# Antibody side chains at the surface of a DUF4296 protein

The target is a DUF4296 domain-containing protein from the Bacteroidota/Chlorobiota group.

Target sequence: MKRYLLFLFSIFIILMACSHSDKDKERFMRCYKEILVARERYQDTTIANAEVIKTYRRNKYSEEQFFEDWRYYTQDPEEFIIMMDSIRTRAQRELMKLEKSK

Starting antibody Fv, numbered sequentially along each chain: VH: EVQLLESGPGLVKPSQTLSLTCTVSGGSISGPFVLWSWIRQHPGKGLEWIGYIFTGRTTNYNPSLKSRVAMSVDTSKNQFSLTLSSVTAADTAVYYCARLDLDYGGFDIWGQGTLVTVSS VL: DIQMTQSPSSLSASVGDRVTIACRASQSILSFVNWYQQKPGKAPKLLIYATSRLFSGVPSRFSGSGSGTDFTLTISSVRPEDFATYFCQQGVITPATFGQGTKVDIK

Predicted structure:
């Protein structure tokens, strides 16, 4: 009886840890977009990589969490294609704005 | 400049396990926004993706190979590795390690490749 | 899985010719096609990513276009060093898949 309840509670925790919300998706997309922008803005690889690390931190990511989310979203191909199109479009738009303001 | 080099035995007998290691030089295997991959090319044929790995934790394998493939990372040696179990002649190929850069969405750095022949 | 189908399988061209290689995806991948060049005995090299973006150090005679399912690699004026096999590739949908290749022979 008690072991059965502990087993069910463990399954519930695992299922809750695997769920992704609309907020989680927006954070992933924002982080990815910001990284693309940073890599285009900073031609020096050392500076660009430091900006990527700051971008993870700013978006409340560890690097491993970001790659886990990347793997998660790539498993839904129709949705991931839409996400990537949005990510790259937003990045291109932001870069165009930065170029004009210079 | 980051460079990749495959190493391992060039000849493997059928039913044995193929083991390869990729050594990363000129940069860290823990560099941001990249994944590490194995890709193979059969004689006179196209390229087949085997899998990705992220710093020794999460892997993503080609479904066609998933039951036989394992990948791992050794950050202290700046290396990542491939094992392929229960090999047959169909596994004869040139094996490449490659870096997937998520900025490009493509494999921007490749090793030189190593031929692995499966023969009795 | 996404099949990537290239045409032609091979072609011959003279120096200075315009070469066009087609790639078709079995379902829409929007603009997420990469192109690679492979010379005999060598590893592939990334030429073009995101359909039309030139990778660092790639000569401007290479260009890419397309969207959805139909994509094209163009070499505007073929040089002797362009003798190679060319592959299209998608990695936006797992598993990553490559076209079967197009061998370009220089006459």
């Amino acid at each position: 009886m008690k072991r059965y309840l502990l087993f069910l509670f463990s399954i519930f925790i695992i299922l809750m840890a695997c769920s992704h919300s609309d907020k989680d998706k927006e954070r992933f997309m924002r982080c990815y977009k910001e990284i693309l922008v940073a890599r285009e803005r900073y031609q020096d690889t050392t500076i660009a990589n430091a900006e990527v690390i700051k971008t993870y931190r700013r978006n409340k990511y560890s690097e491993e969490q970001f790659f886990e989310d990347w793997r998660y979203y790539t498993q839904d191909p129709e949705e991931f294609i839409i996400m990537m199109d949005s990510i790259r479009t937003r990045a291109q738009r932001e870069l165009m704005k930065l170029e004009k303001s210079k | 400049e980051v460079q990749l080099l495959e190493s391992g035995p060039g000849l493997v007998k059928p039913s044995q396990t193929l083991s390869l290691t990729c050594t990363v030089s000129g940069g860290s295997i823990s560099g941001p926004f990249v994944l590490w991959s194995w890709i193979r090319q059969h004689p006179g044929k196209g390229l087949e993706w085997i899998g990705y790995i992220f710093t020794g934790r999460t892997t993503n394998y080609n479904p066609s190979l998933k039951s036989r493939v394992a990948m791992s990372v050794d950050t202290s040696k700046n290396q990542f590795s491939l094992t392929l179990s229960s090999v047959t002649a169909a596994d004869t190929a040139v094996y490449y390690c490659a870096r997937l850069d998520l900025d490009y969405g493509g494999f921007d750095i490749w090793g030189q490749g190593t031929l692995v022949t499966v023969s009795s | 899985d996404i099949q990537m189908t290239q045409s032609p399988s091979s072609l011959s061209a003279s120096v200075g010719d315009r070469v066009t290689i087609a790639c078709r995806a079995s379902q829409s991948i929007l603009s997420f096609v990469n192109w690679y060049q492979q010379k005999p005995g060598k590893a592939p090299k990334l030429l073009i990513y995101a359909t039309s973006r030139l990778f660092s150090g790639v000569p401007s005679r290479f260009s890419g276009s397309g969207s959805g399912t139909d994509f094209t690699l163009t070499i505007s004026s073929v040089r002797p060093e362009d003798f190679a096999t060319y592959f299209c590739q998608q990695g936006v949908i797992t598993p990553a898949t490559f076209g079967q290749g197009t061998k370009v022979d220089i006459k």

All structures and binding effects here are computed predictions, not measurements.

## CDR-H1 and the light-chain loops

The first candidate is VH p.Phe33Met + VL p.Phe32Tyr. VH Phe33 lies against target Tyr32, Ile35, Arg39 and Phe66, and VL Phe32 against Met84, Asp85 and Arg88 (residues without a VH or VL label are the target's). When this pair is modeled, the complex is greatly destabilized relative to the reference, meaning the best design so far, here the starting antibody. No reliable pose emerges. Methionine gives up a flat ring and tyrosine adds a hydroxyl, and either could spoil the fit.

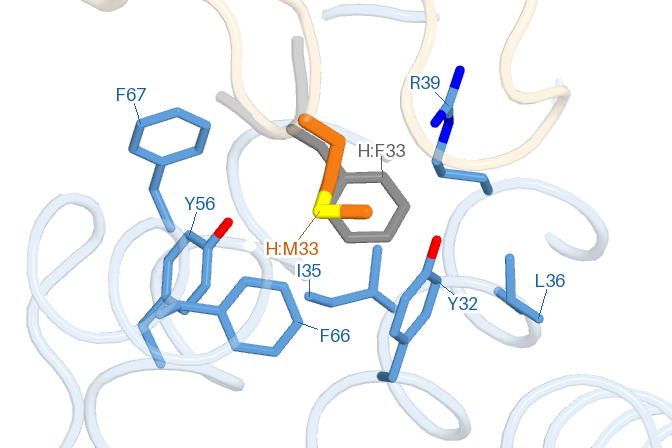
VH p.Phe33Met, with the old side chain gray, the new one orange, and target residues including Tyr32, Ile35, Arg39 and Phe66 blue. Each close-up shows one of several predicted models, with close polar atoms joined by dashes; the text follows the consensus of the predictions, so the two can differ.

VL p.Thr94Leu replaces a threonine that only grazes Thr74. In this variant, predicted binding is far weaker than in the reference, and the antibody cannot be placed with confidence. So slight a contact does not explain the loss; threonine may instead support the shape of CDR-L3.

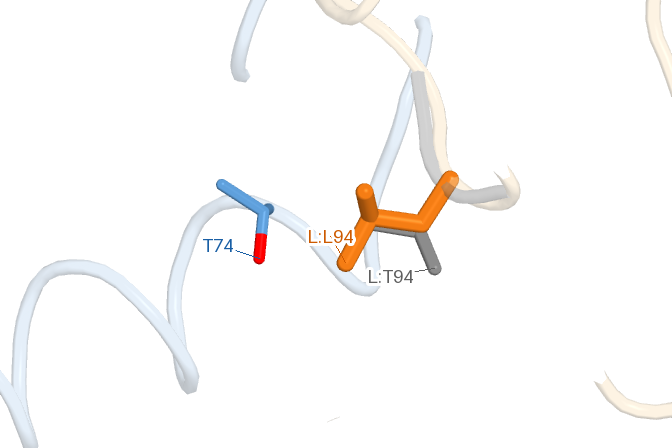
VL p.Thr94Leu laid onto the reference pose, near target Thr74.

## The heavy-chain loops around Arg39, Phe67 and Trp70

VH p.Tyr52Phe + p.Phe54Ile alters two rings that rest on Trp70 and Phe67, respectively. In our computational screen, the pair is predicted to leave binding about unchanged, and the reference stays. Both new side chains keep those partners, and VH Asp103 gains a salt bridge to Arg39. The substitutions may each be neutral, or they may cancel.

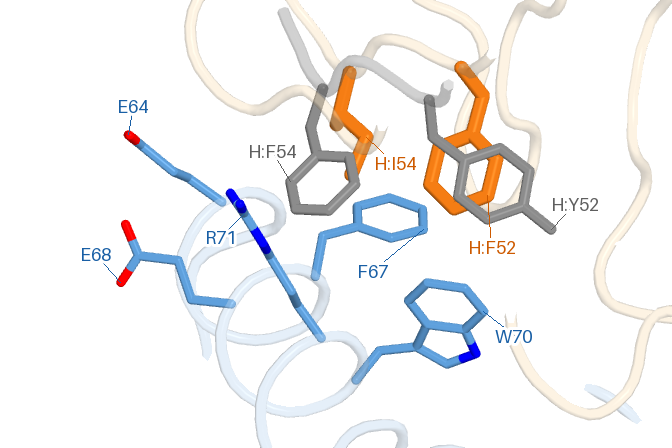
VH p.Tyr52Phe + p.Phe54Ile beside target Phe67, Trp70 and their neighbors.

Next comes VH p.Pro32Leu + p.Asp103Gln. VH Pro32 touches Asn49 and Val52 and makes a backbone hydrogen bond to Arg39. VH Asp103 touches Leu36 and Arg39 and makes a backbone hydrogen bond to Arg88. Relative to the reference, the pair seems to favor complex formation in the model, and both substitutions are carried forward.

VH Leu32 loses the Arg39 bond but extends its packing to Ile53. VH Gln103 loses Leu36, keeps Arg39 and Arg88, and hydrogen-bonds to Glu40. Leucine offers more nonpolar surface, and an amide can donate a hydrogen bond to a glutamate that aspartate would repel. Either could account for the gain.

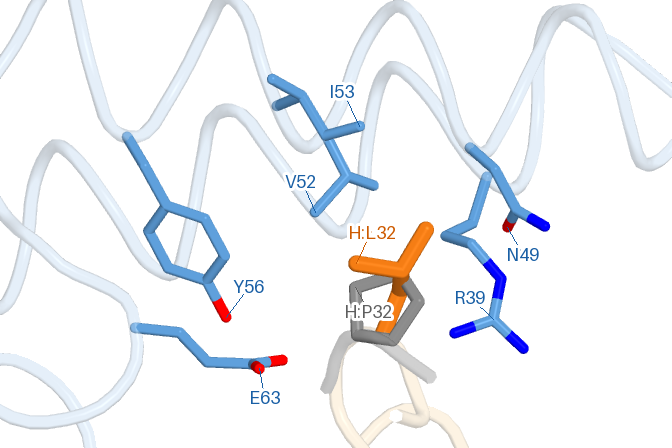
VH p.Pro32Leu among target residues including Arg39, Asn49, Val52 and Ile53.

VH p.Tyr52Phe now appears alone, removing the hydroxyl from the ring against Trp70. When it is modeled, the complex is stabilized, and this candidate becomes the reference. VH Phe52 still meets Trp70, while VH Asn60 now reaches Arg71. A less polar ring probably suits the indole better. VH p.Phe54Ile may have masked this benefit earlier, although the background also differed.

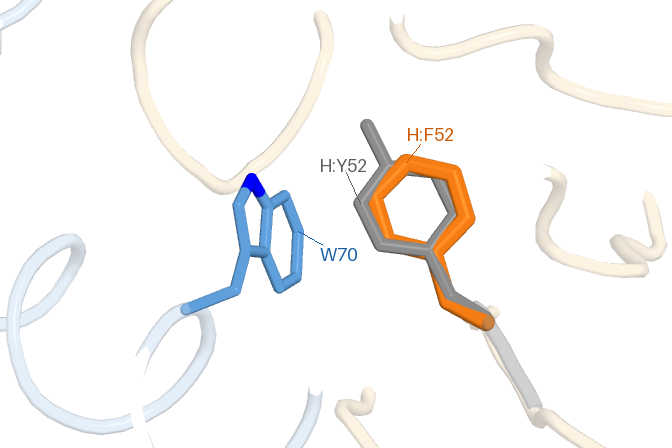
VH p.Tyr52Phe next to target Trp70.

In VH p.Phe54Gly + p.Leu102Phe, the outgoing phenylalanine contacts Glu64 and Phe67. The outgoing leucine sits against Phe67 and Trp70, with a backbone hydrogen bond to target Tyr32. In this variant, computed binding is much weaker than in the reference, and no dependable pose is found. Glycine may leave a gap, or the larger ring may crowd the target's aromatic residues; the pair cannot separate these effects.

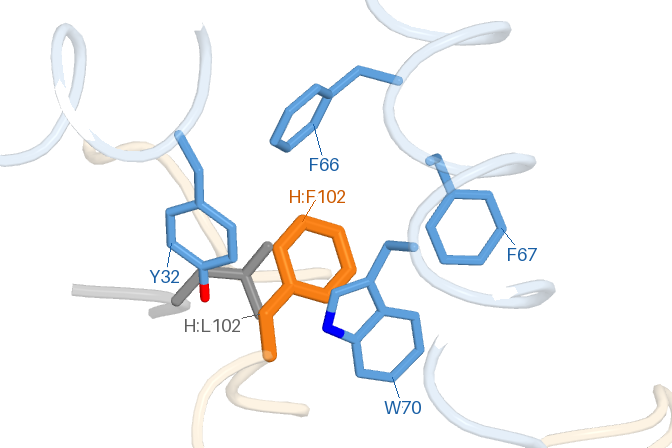
VH p.Leu102Phe with target Tyr32, Phe66, Phe67 and Trp70.

VH p.Phe33His changes a ring now surrounded by target Tyr32, Ile35, Leu36 and Phe66. In our screen, it is predicted to weaken binding sharply. There is no trustworthy pose to inspect, but histidine is smaller and more polar, and likely a poor match for this hydrophobic patch. A need for the phenyl ring would also fit the earlier methionine candidate.

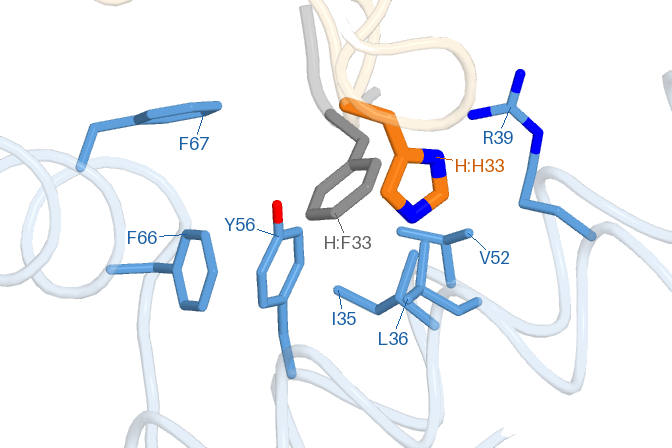
VH p.Phe33His laid onto the reference pose, with target residues including Ile35, Leu36 and Phe66.

VH p.Thr58Ile + p.Gly105Asn spans two loops. VH Thr58 hydrogen-bonds to Glu68 and lies against it and Arg71, while VH Gly105 has no lasting target contact. Relative to the reference, the pair is predicted to favor complex formation, and both substitutions are kept.

VH Ile58 trades the hydrogen bond for added packing on Phe67, and VH Asn105 brushes target Tyr32, Met84 and Arg88. Elsewhere, VL Tyr49 gains a hydrogen bond to Glu40, and VH Asn60 leaves Arg71. Covering an aromatic ring may be worth more than a hydrogen bond that water can replace, but neither substitution can be credited alone.

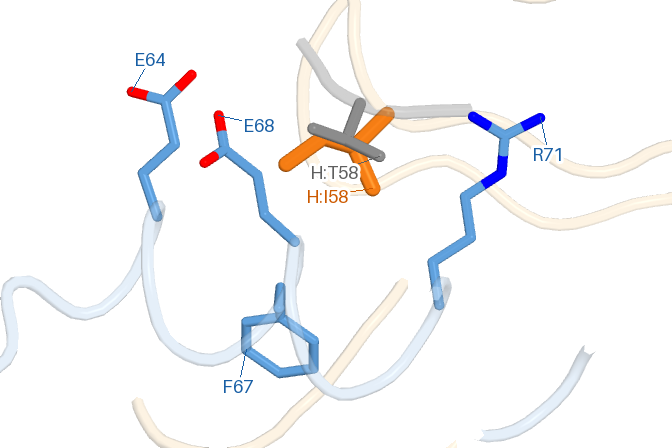
VH p.Thr58Ile beside target Glu64, Phe67, Glu68 and Arg71.

## The helix bearing Phe80, Ile81 and Met84

VH p.Asn105Trp puts a large ring where asparagine lightly touches target Tyr32, Met84 and Arg88. When it is modeled, the complex is destabilized. The tryptophan hydrogen-bonds to target Tyr32 and meets Trp70, Phe80 and Met84. Meanwhile Arg88 gains a hydrogen bond with VL Ser31 and loses its backbone bond with VH Gln103. The bulk may displace CDR-H3 enough to outweigh the added contacts.

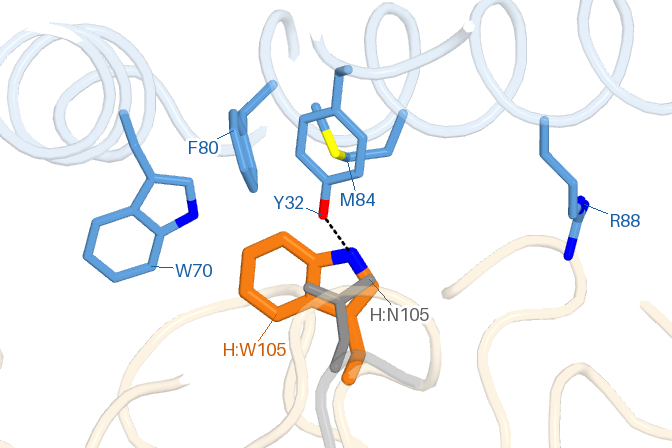
VH p.Asn105Trp among target Tyr32, Trp70, Phe80, Met84 and Arg88.

VL p.Val92Thr swaps a methyl group for a hydroxyl in a side chain facing Phe80, Ile81 and Met84. In this variant, binding is expected to be weaker than in the reference. Threonine keeps Phe80 and Met84 but loses Ile81, and the VL Tyr49 bond to Glu40 disappears. Since the two side chains are similar in shape, polarity against a nonpolar surface is the likely cost.

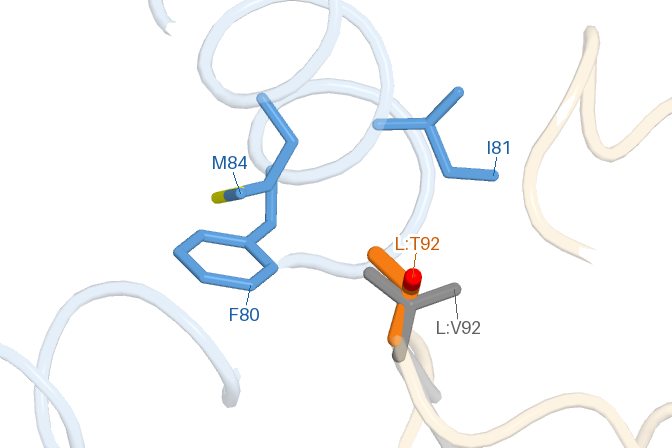
VL p.Val92Thr with target Phe80, Ile81 and Met84.

VL p.Ile29Tyr enlarges a residue that scarcely reaches Ile81. In our screen, it is predicted to weaken binding. Tyrosine does settle against Ile81, VH Leu32 gains a backbone hydrogen bond to Arg39, and VH Leu100 meets Trp70. However, VH Phe33 loses a backbone hydrogen bond to Glu63, and VL Tyr49 loses Glu40. Such scattered changes suggest that the whole antibody shifts to accommodate the ring.

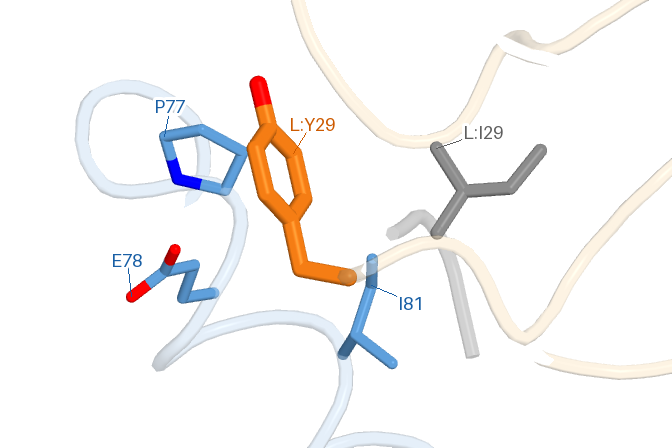
VL p.Ile29Tyr near target Pro77, Glu78 and Ile81, with the reference antibody laid onto the new pose.

## Heavy-chain contacts from Tyr32 to Arg71

VH p.Val34Pro replaces a valine in marginal contact with Phe67. Relative to the reference, it seems to disfavor the modeled complex strongly. Proline makes no persistent contact, VH Phe33 leaves target Tyr32, VH Leu35 leaves Trp70, and VL Tyr49 loses Glu40. VH Asn105 gains a hydrogen bond to Arg88, but VH Arg99 approaches the like-charged Arg39. Proline restricts the backbone and lacks an amide hydrogen, so it probably distorts the segment that positions both its neighbors.

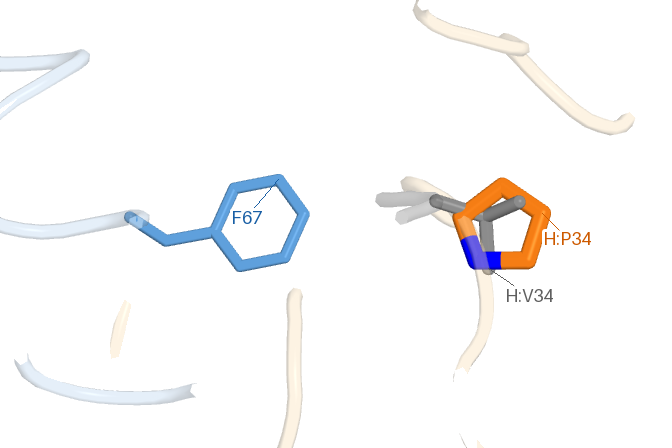
VH p.Val34Pro near target Phe67.

VH p.Gln103Asp restores the starting residue. In the reference, the glutamine lies against Leu36 and Arg39, hydrogen-bonds to Arg39 and Glu40, and makes the backbone bond to Arg88. When the reversal is modeled, the complex is severely destabilized.

Aspartate keeps the packing and backbone bond and forms a salt bridge with Arg39, while VH Leu100 reaches Trp70. Yet Glu40 loses its bonds to this position and VL Tyr49, along with its salt bridge to VL Arg53. This single substitution isolates the value of glutamine in the current background. A neutral amide can serve adjacent opposite charges, whereas a carboxylate likely attracts one and repels the other.

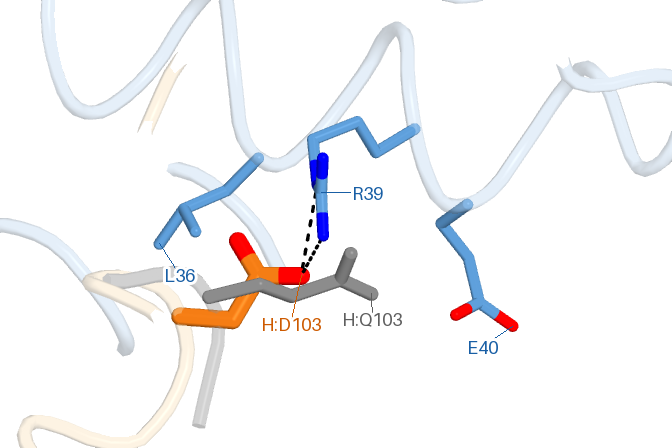
VH p.Gln103Asp with target Leu36, Arg39 and Glu40.

VH p.Phe52Met + p.Asp101Ile changes the ring on Trp70 and an aspartate salt-bridged to Arg39. In this variant, predicted binding is far weaker than in the reference. Methionine still touches Trp70, but isoleucine finds no stable partner. VL Phe32 also loses Ile81 and Asp85, and VL Tyr49 loses Glu40. The missing salt bridge is a plausible cause, though the missing ring may contribute.

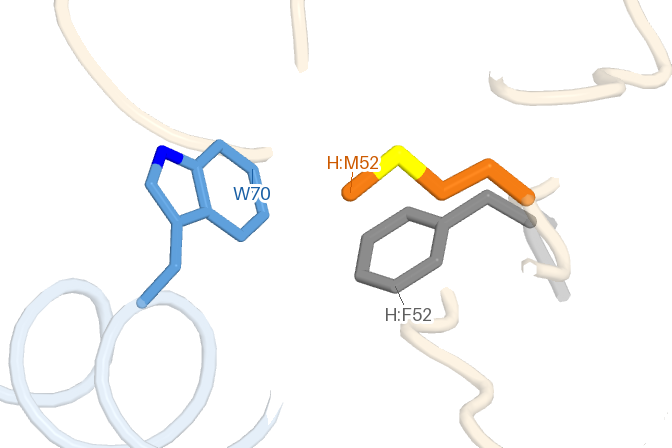
VH p.Phe52Met beside target Trp70.

VH p.Ile58Leu + p.Leu102Ile exchanges each residue for its isomer. VH Ile58 contacts Phe67, Glu68 and Arg71, while VH Leu102 contacts Phe67 and Trp70 and makes its backbone bond to target Tyr32. In our screen, the pair is predicted to weaken binding greatly. All those contacts persist, VH Ile102 adds packing on target Tyr32, and VL Tyr49 loses Glu40. These differences hardly explain so large a drop; altered branching may strain either loop.

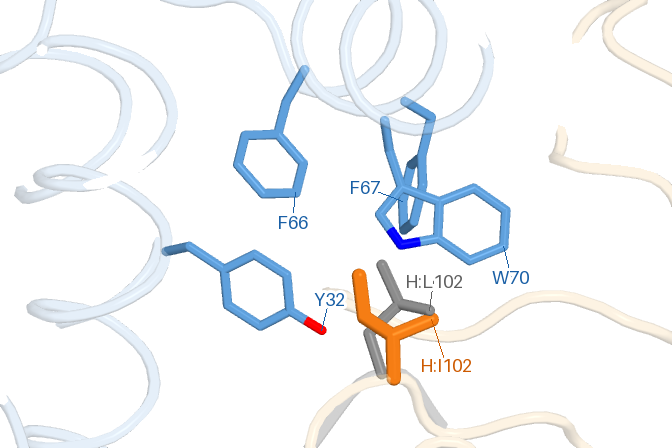
VH p.Leu102Ile with target Tyr32, Phe66, Phe67 and Trp70.

## The interface as a whole

The best design carries VH p.Pro32Leu + p.Tyr52Phe + p.Thr58Ile + p.Asp103Gln + p.Gly105Asn, with VL unchanged. It is predicted to bind far better than the starting antibody, and its interface is modeled with confidence.

Final sequence: VH: EVQLLESGPGLVKPSQTLSLTCTVSGGSISGLFVLWSWIRQHPGKGLEWIGFIFTGRITNYNPSLKSRVAMSVDTSKNQFSLTLSSVTAADTAVYYCARLDLQYNGFDIWGQGTLVTVSS VL: DIQMTQSPSSLSASVGDRVTIACRASQSILSFVNWYQQKPGKAPKLLIYATSRLFSGVPSRFSGSGSGTDFTLTISSVRPEDFATYFCQQGVITPATFGQGTKVDIK

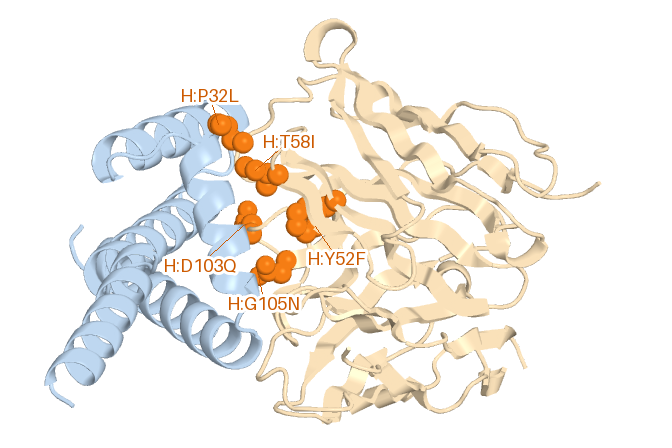
The final complex, with the target pale blue, the antibody pale orange, and side chains that differ from the start as orange spheres.

The predictions favor closely fitted hydrophobic side chains across the target's helices. VH Phe33 covers the patch around Ile35 and Phe66, while VH Leu35, VH Phe52, VH Phe54 and VH Leu102 surround Phe67 and Trp70. VH Leu32 and VH Ile58 extend this nonpolar coverage, although each arrived with another substitution. VL Val92 is best left nonpolar, joining VL Leu30, VL Phe32 and VL Ile93 around Ile81.

At Arg39 and Glu40, the favored arrangement is a neutral amide at VH 103, with VH Asp101 paired to the arginine and VL Tyr49 and VL Arg53 to the glutamate. The predictions argue against aspartate at VH 103, histidine at VH 33, proline at VH 34 and leucine at VL 94. They also discourage large rings at VH 105 and VL 29, even though those rings add contacts.